The target is a GyrI-like domain-containing protein from Streptomyces, or possibly a single domain of it. Its binding site is largely helical, with neighboring loops and strands contributing a mix of nonpolar side chains, charges and exposed backbone.

The target sequence: MEYRTVRERSAIGIREVVDRQDVASWWQGALGELCGFVAARGLRCTGPIGGLFASELLQDERGEALVFVPVDGDARPVGRIDPVVVPGAELAVAIHRGPLQTIDLTYGDLCVYAARHEIGVDGPLREFYLRGPLDVTDEHDWVTEVGWPIFRSNG

The starting design, a 64-residue minibinder: MRRFTIELRSRDGRTRLVLVIEEERDGYYTVYIYRNGSDKPFAFYLGKKALEPVLRELRREFRR

Structure prediction before any mutation:
């Protein structure tokens, strides 16, 4: 386990409130749409494409999900792609190598970490597609960072 | 469908974990982790291959 501080970023993304049972299919569609938009417009990204999954998705069976790409400046909205602000956080992070079908093995490592430590906070789980479908074709070469919020603040 | 609960304690007795594990479909589970009586758990969605080592690690560490 490593730790990372991420700063607040301006981005474009797709943000919706979804039912837990629909999240996987929603995610695939939204990620594909955003990746296609980035590629078609030749956008200059200031960081990797990522995702946020609100804890309410599993706790309350319905919650917010966001797929985003950090960009400089304003991008014109198209359909459900809008400007968003991705908040900063302190994260415990783990690297997942290979296809996303096995990413739950990496979430298992985070689950063990969350059970061991008292410093976790309520907040979204995060994914960062460090090497993904915009970068490499072979899924076995994909690299995804997953993060769990760990900072406690008095505010 | 299937739901079961595992209670674990740290060696010094200061940490109590309650894991509530619900099978969403065959081989896939939602795992809720409640620490020290919290009513707001952390939750993870894990297939069987991911869940088994999680339980093994937690039972080893929290039983000792």
């Amino acid at each position: 386990m490593e730790y990372r501080t991420v700063r607040e970023r301006s981005a474009i993304g797709i943000r919706e409130v979804v039912d837990r049972q629909d999240v996987a299919s929603w995610w695939q569609g939204a990620l594909g749409e955003l990746c296609g938009f980035v590629a078609a417009r030749g956008l200059r990204c200031t960081g990797p494409i990522g995702g946020l999954f609100a804890s309410e998705l599993l706790q309350d069976e319905r919650g917010e999900a966001l797929v985003f790409v950090p960009v400089d400046g304003d991008a014109r909205p198209v359909g459900r792609i809008d400007p968003v602000v991705v908040p900063g956080a302190e994260l415990a992070v783990a690297i997942h190598r290979g296809p996303l079908q096995t990413i739950d093995l990496t979430y298992g490592d985070l689950c063990v970490y969350a059970a061991r430590h008292e410093i976790g906070v309520d907040g979204p789980l995060r994914e960062f597609y460090l090497r993904g479908p915009l970068d490499v074709t072979d899924e076995h070469d994909w690299v995804t960072e997953v993060g769990w919020p760990i900072f406690r603040s008095n505010g | 469908m299937r739901r079961f609960t595992i209670e674990l304690r740290s060696r010094d007795g200061r940490t109590r974990l309650v894991l509530v594990i619900e099978e969403e479909r065959d081989g896939y589970y939602t795992v809720y982790i409640y620490r020290n009586g919290s009513d707001k758990p952390f939750a993870f969605y894990l297939g069987k291959k991911a869940l088994e080592p999680v339980l093994r690690e937690l039972r080893r560490e929290f039983r000792r």

All structures and outcomes here are predictions from a model, and real binding may differ. Each candidate is built on the best design so far, the current lead, and compared with it.

We begin with Leu17→Arg + Arg35→Val, on adjacent binder strands. Leu17 rests against target Ala115, while Arg35 hydrogen-bonds to the backbone of target Ala115 and His117 and lies against His117 and Glu118. The result is a large predicted loss. Val35 makes no lasting contact, though Arg17 takes over both hydrogen bonds and forms a salt bridge with Glu118. Apparently, supplying similar contacts from another position is not enough.

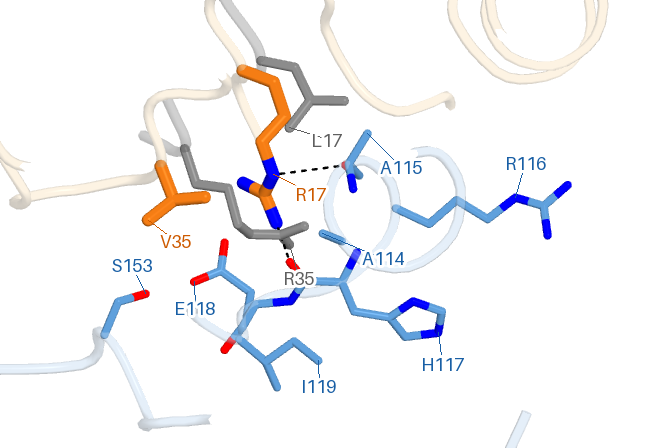
Leu17→Arg + Arg35→Val near target Ala115, His117 and Glu118, with the old binder overlaid on the new pose (old side chains gray, new ones orange, target residues blue). Throughout, dashed lines are the polar contacts of just the one model drawn; the text follows the consensus of the predictions, so the two can differ.

Arg35→Gln + Phe44→Val pairs a change at that arginine with one on the fourth strand, where Phe44 sits against target Leu110, Cys111 and Ala114. This candidate is far less likely to bind, by the model, which cannot place it reliably. Either shortened side chain could be responsible.

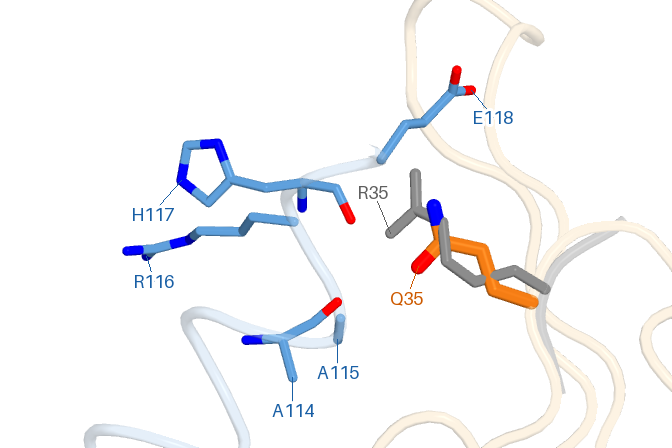
Arg35→Gln beside target Ala115, His117 and Glu118, overlaid on the earlier design's pose.

Arg35→Gln alone tests the residue that reaches the target backbone at Ala115 and His117. It is predicted to be strongly deleterious, again with no reliable pose. Glutamine can donate hydrogen bonds, but it probably lacks the reach and positive charge that suit a helix end with exposed carbonyls and a nearby glutamate.

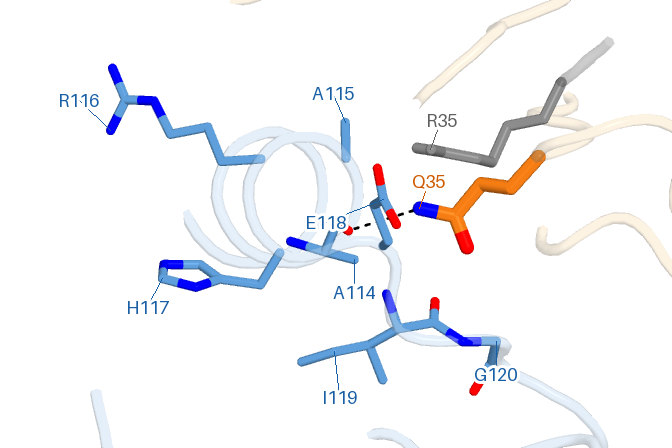
Arg35→Gln with the target stretch from Ala114 to Gly120.

Phe44→Leu replaces the ring touching target Leu110, Cys111 and Ala114 with a branched side chain. The modelled interaction gets weaker. Leucine keeps Cys111 and finds Trp148 but leaves Leu110 and Ala114, and binder Leu17, Ile33 and Arg35 lose their contacts with target Ala115. The smaller residue seems to seat the sheet differently.

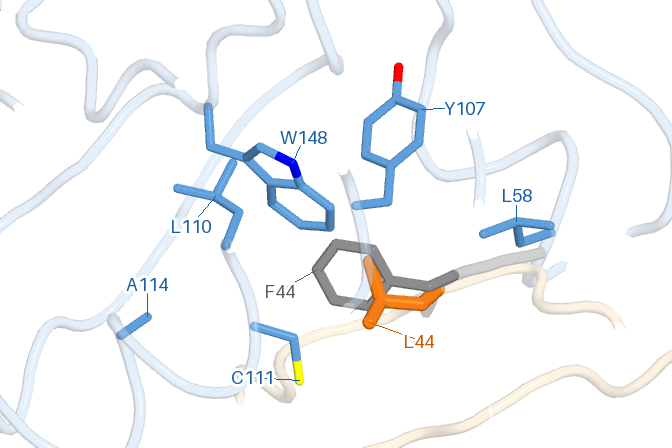
Phe44→Leu among target Leu110, Cys111, Ala114 and Trp148.

Further along that strand, Leu46→Lys alters a residue nestled against target Asp104, Tyr107, Gly108 and Cys111. It is computed to be highly unfavorable, and no dependable pose emerges. Despite the nearby aspartate, this patch is mostly uncharged, and burying a charge there is likely to be costly.

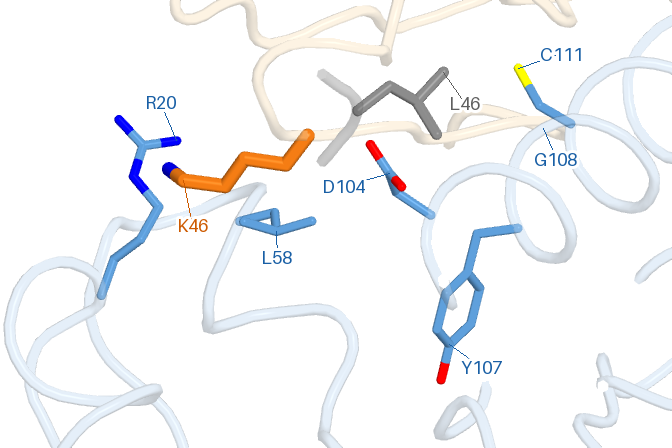
Leu46→Lys near target Asp104, Tyr107, Gly108 and Cys111, overlaid on the earlier design's pose.

Phe42→Met changes the strand's other phenylalanine, which touches target Gly120 and Trp148. It is predicted to be about neutral, so the starting design remains the current lead. Methionine settles against Ala114 and Val121 instead, suggesting that a flexible nonpolar side chain can find comparable packing here.

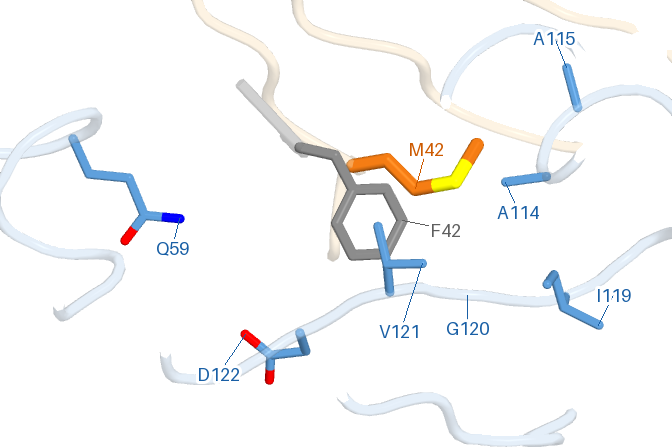
Phe42→Met near target Ala114, Gly120 and Val121.

Arg35→Glu reverses the charge of the residue bonded to the target's Ala115 and His117 backbone. The predicted loss is large, and the model finds no convincing placement. Glutamate cannot donate those hydrogen bonds and would probably repel target Glu118.

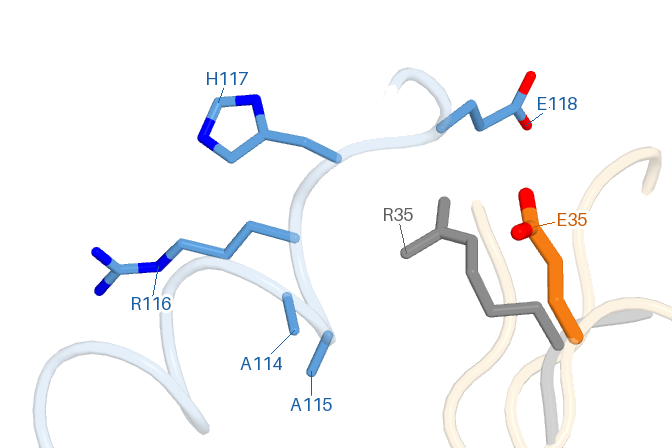
Arg35→Glu beside target Ala115, His117 and Glu118, overlaid on the earlier design's pose.

Ser38→Arg falls in a binder loop, where serine has no consistent contact with the target. This candidate is more likely to bind, by the model, and becomes the current lead. Arginine makes no consistent contact either, so the contacts do not explain the gain.

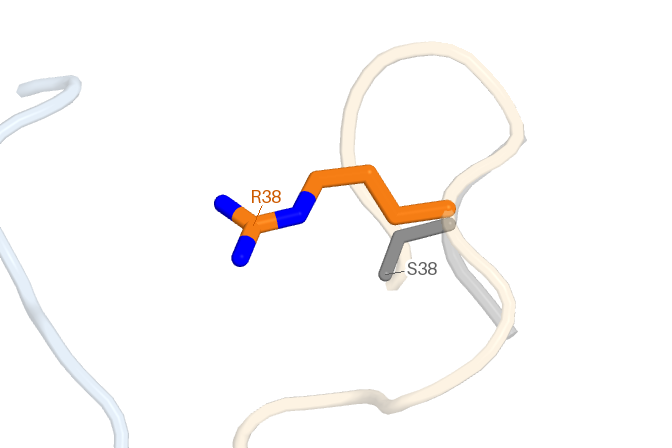
Ser38→Arg, with no target residue close enough to be drawn.

Arg35→Gln returns on this new background, where Arg35 bonds to the backbone of target Ala114 and His117 and lies against His117 and Glu118. The modelled interaction gets much weaker. Glutamine keeps only the bond to Ala114, and binder Lys40 slips off target Gln59. The shorter, neutral side chain appears unable to bridge helix and loop.

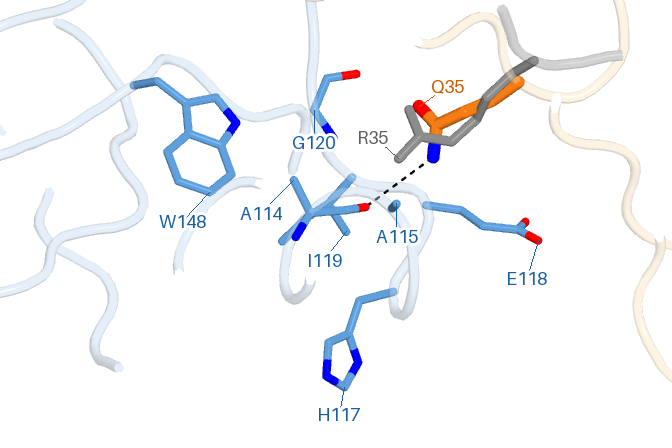
Arg35→Gln near target Ala114, His117 and Glu118.

Next comes Glu24→Lys + Phe44→Ile. On the second strand, Glu24 forms a salt bridge with target Arg20 but also sits near the like charge of target Glu61. Phe44 now touches target Trp148 as well as Leu110, Cys111 and Ala114. Together the changes are computed to be unfavorable. Lys24 only grazes target Gln59, Asp60 and Glu61, while Ile44 trades Leu110 and Ala114 for target Leu58 and Tyr107. Both the broken salt bridge and the shifted packing could contribute.

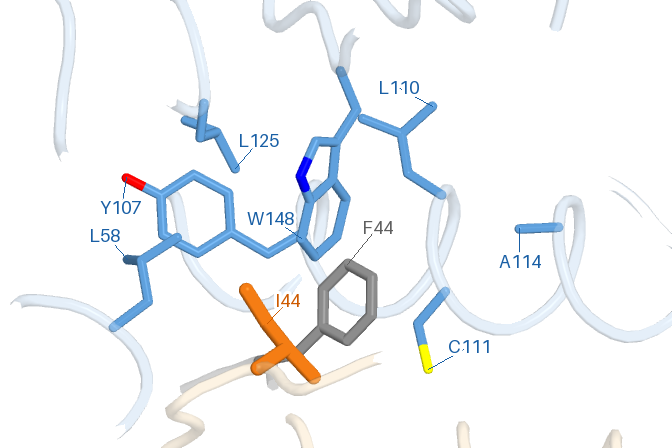
Phe44→Ile among target Leu58, Tyr107, Cys111 and Trp148.

In the binder's helix, Leu58→Glu changes a residue that leans on target Val112 and Ala115. It is predicted to be severely deleterious, leaving the pose uncertain. These nonpolar neighbors presumably offer a carboxylate nothing in return for the water it must shed.

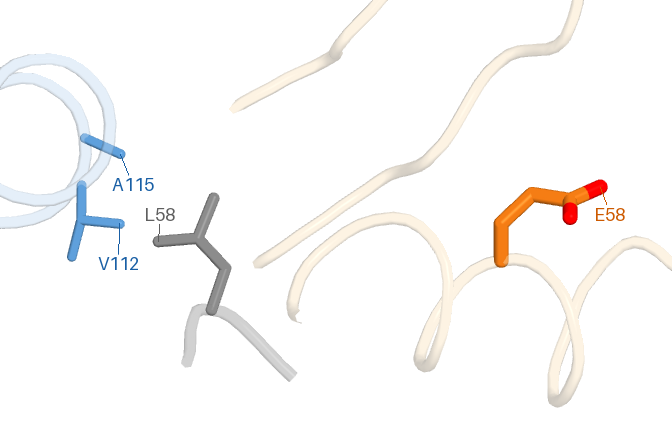
Binder Leu58→Glu facing target Val112 and Ala115, overlaid on the earlier design's pose.

Phe44→Ile by itself removes the ring from target Leu110, Cys111, Ala114 and Trp148. It brings a large predicted loss. Isoleucine touches Tyr107, Cys111 and Trp148 but again misses Leu110 and Ala114, probably for lack of reach. Since the paired version lost less, Glu24→Lys may have softened the damage.

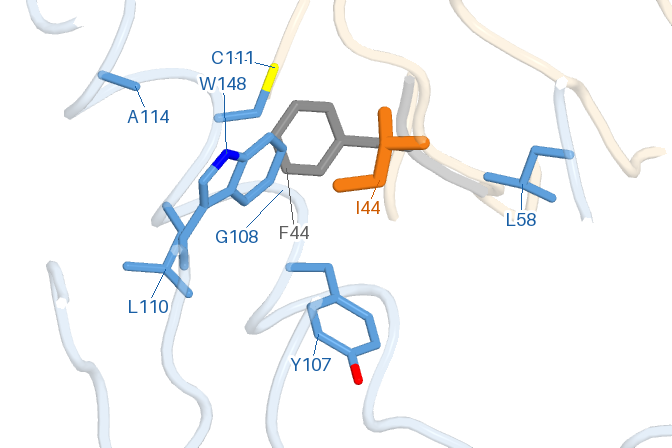
Phe44→Ile with target Tyr107, Leu110, Cys111, Ala114 and Trp148.

Arg35→Phe puts a ring in place of the side chain bonded to target Ala114 and His117. The candidate is much less likely to bind, by the model. Phenylalanine lies against Ala115 and Glu118 without hydrogen-bonding, and binder Tyr32 loses its bond to the backbone of target Leu58. Bulk seems a poor substitute for arginine's polar tip.

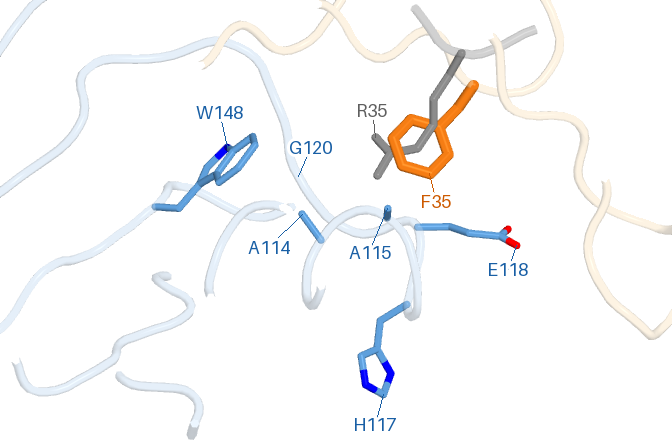
Arg35→Phe near target Ala115, His117 and Glu118.

Pro53→Asn + Arg60→Lys changes two residues in the binder's helix, neither in regular contact with the target. The modelled interaction gets much stronger, and this becomes the current lead. Asn53 just brushes target Leu105, and Lys60 still has no regular partner. Their neighbors engage more: binder Lys49 meets target Leu105, Val54 reaches Cys111, and Glu57 gains a backbone hydrogen bond with Arg116. Meanwhile Phe44 leaves target Trp148 and Leu46 leaves Asp104. Removing proline may let the helix settle better, but neither change is tested alone.

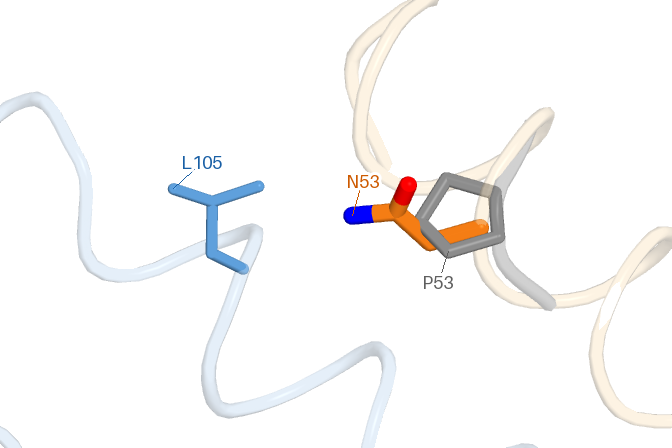
Pro53→Asn beside target Leu105.

Phe44→His + Leu58→Arg alters two nonpolar binder residues, the first against target Leu110, Cys111 and Ala114, the second against Val112 and Ala115. The pair is computed to be very unfavorable, with no trustworthy pose. Both bring polarity to a greasy surface, though their effects cannot be separated.

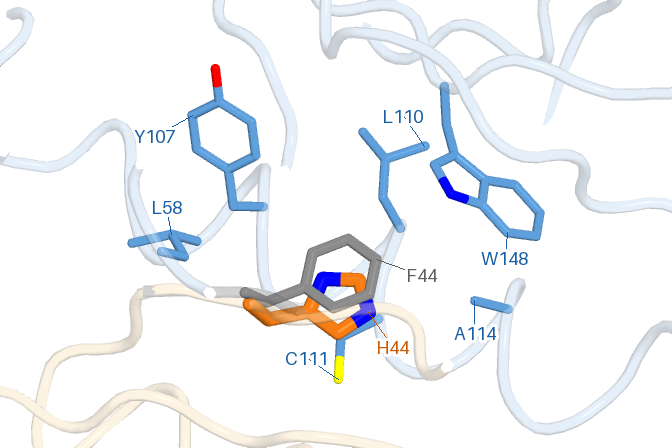
Phe44→His near target Leu110, Cys111 and Ala114, overlaid on the earlier design's pose.

Pro41→Met sits in the loop before the fourth strand, where the proline's backbone hydrogen-bonds to target Gln59. A large loss is predicted. Methionine keeps that bond and adds packing on Gln59, yet binder Phe44 leaves target Leu110 and Ala114, and Ile33 leaves Ala115. Proline's rigidity may help hold the sheet in position.

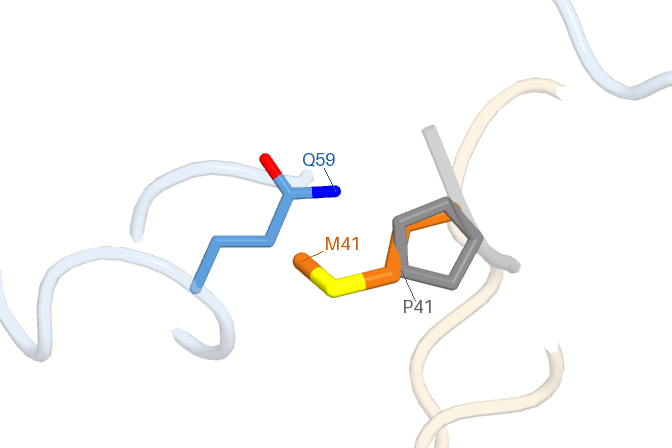
Pro41→Met beside target Gln59.

Phe44→Met offers a flexible chain in place of the ring against target Leu110, Cys111 and Ala114. The modelled interaction gets far weaker. Methionine contacts Tyr107, Cys111 and Trp148, while binder Tyr32 and Pro41 lose their hydrogen bonds to target Leu58 and Gln59. Like leucine and isoleucine, it misses Leu110 and Ala114, suggesting that shape matters as well as hydrophobicity.

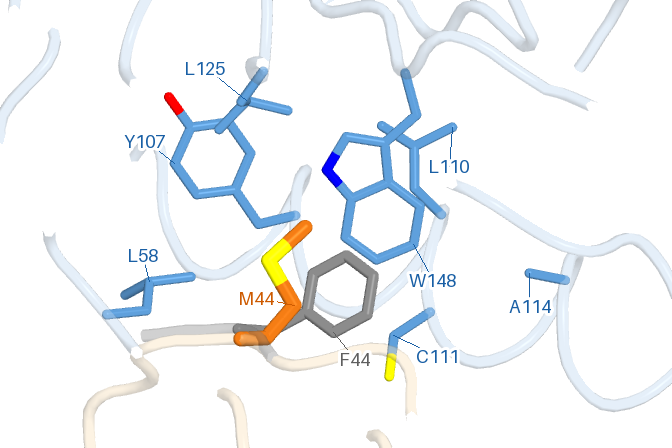
Phe44→Met among target Tyr107, Leu110, Cys111, Ala114 and Trp148.

The best design overall carries Ser38→Arg + Pro53→Asn + Arg60→Lys. It is far more likely to bind than the starting design, by the model, and its interface is predicted with confidence.

Its sequence: MRRFTIELRSRDGRTRLVLVIEEERDGYYTVYIYRNGRDKPFAFYLGKKALENVLRELRKEFRR

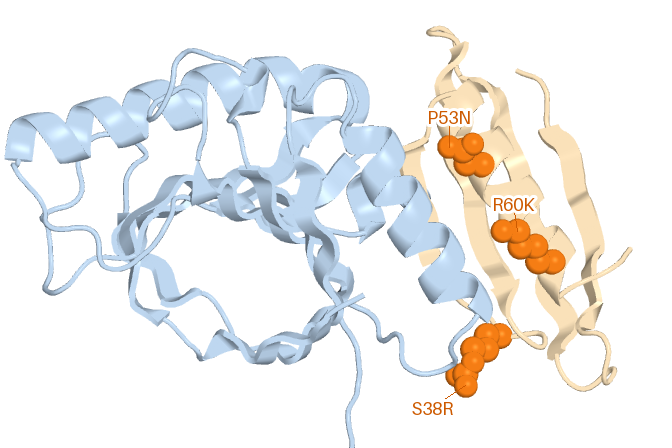
The whole final complex, target pale blue and binder pale orange, with side chains that differ from the start as orange spheres.

For this target, the predictions favor a nonpolar core laid along the helix from Asp104 to Arg116. Binder position 44 does best with phenylalanine, which reaches target Leu110, Cys111 and Ala114. Leucine suits binder position 46, against target Tyr107, Gly108 and Cys111, and binder position 58, against Val112 and Ala115. Position 42 accepts either phenylalanine or methionine.

At the edge of that core, the model favors arginine at binder position 35, to meet the target's exposed backbone and Glu118, and proline at 41. The best design also has salt bridges from binder Glu24 to target Arg20, Lys40 to Asp122, and Glu57 and Glu61 to Arg116, though none is tested in isolation.

The predictions argue against charges in the core, non-aromatic replacements for Phe44, and shorter, acidic or aromatic replacements for Arg35. The predicted gains come from positions that hardly touch the target, so they favor keeping the central contacts and exploring the loop and helix residues around them.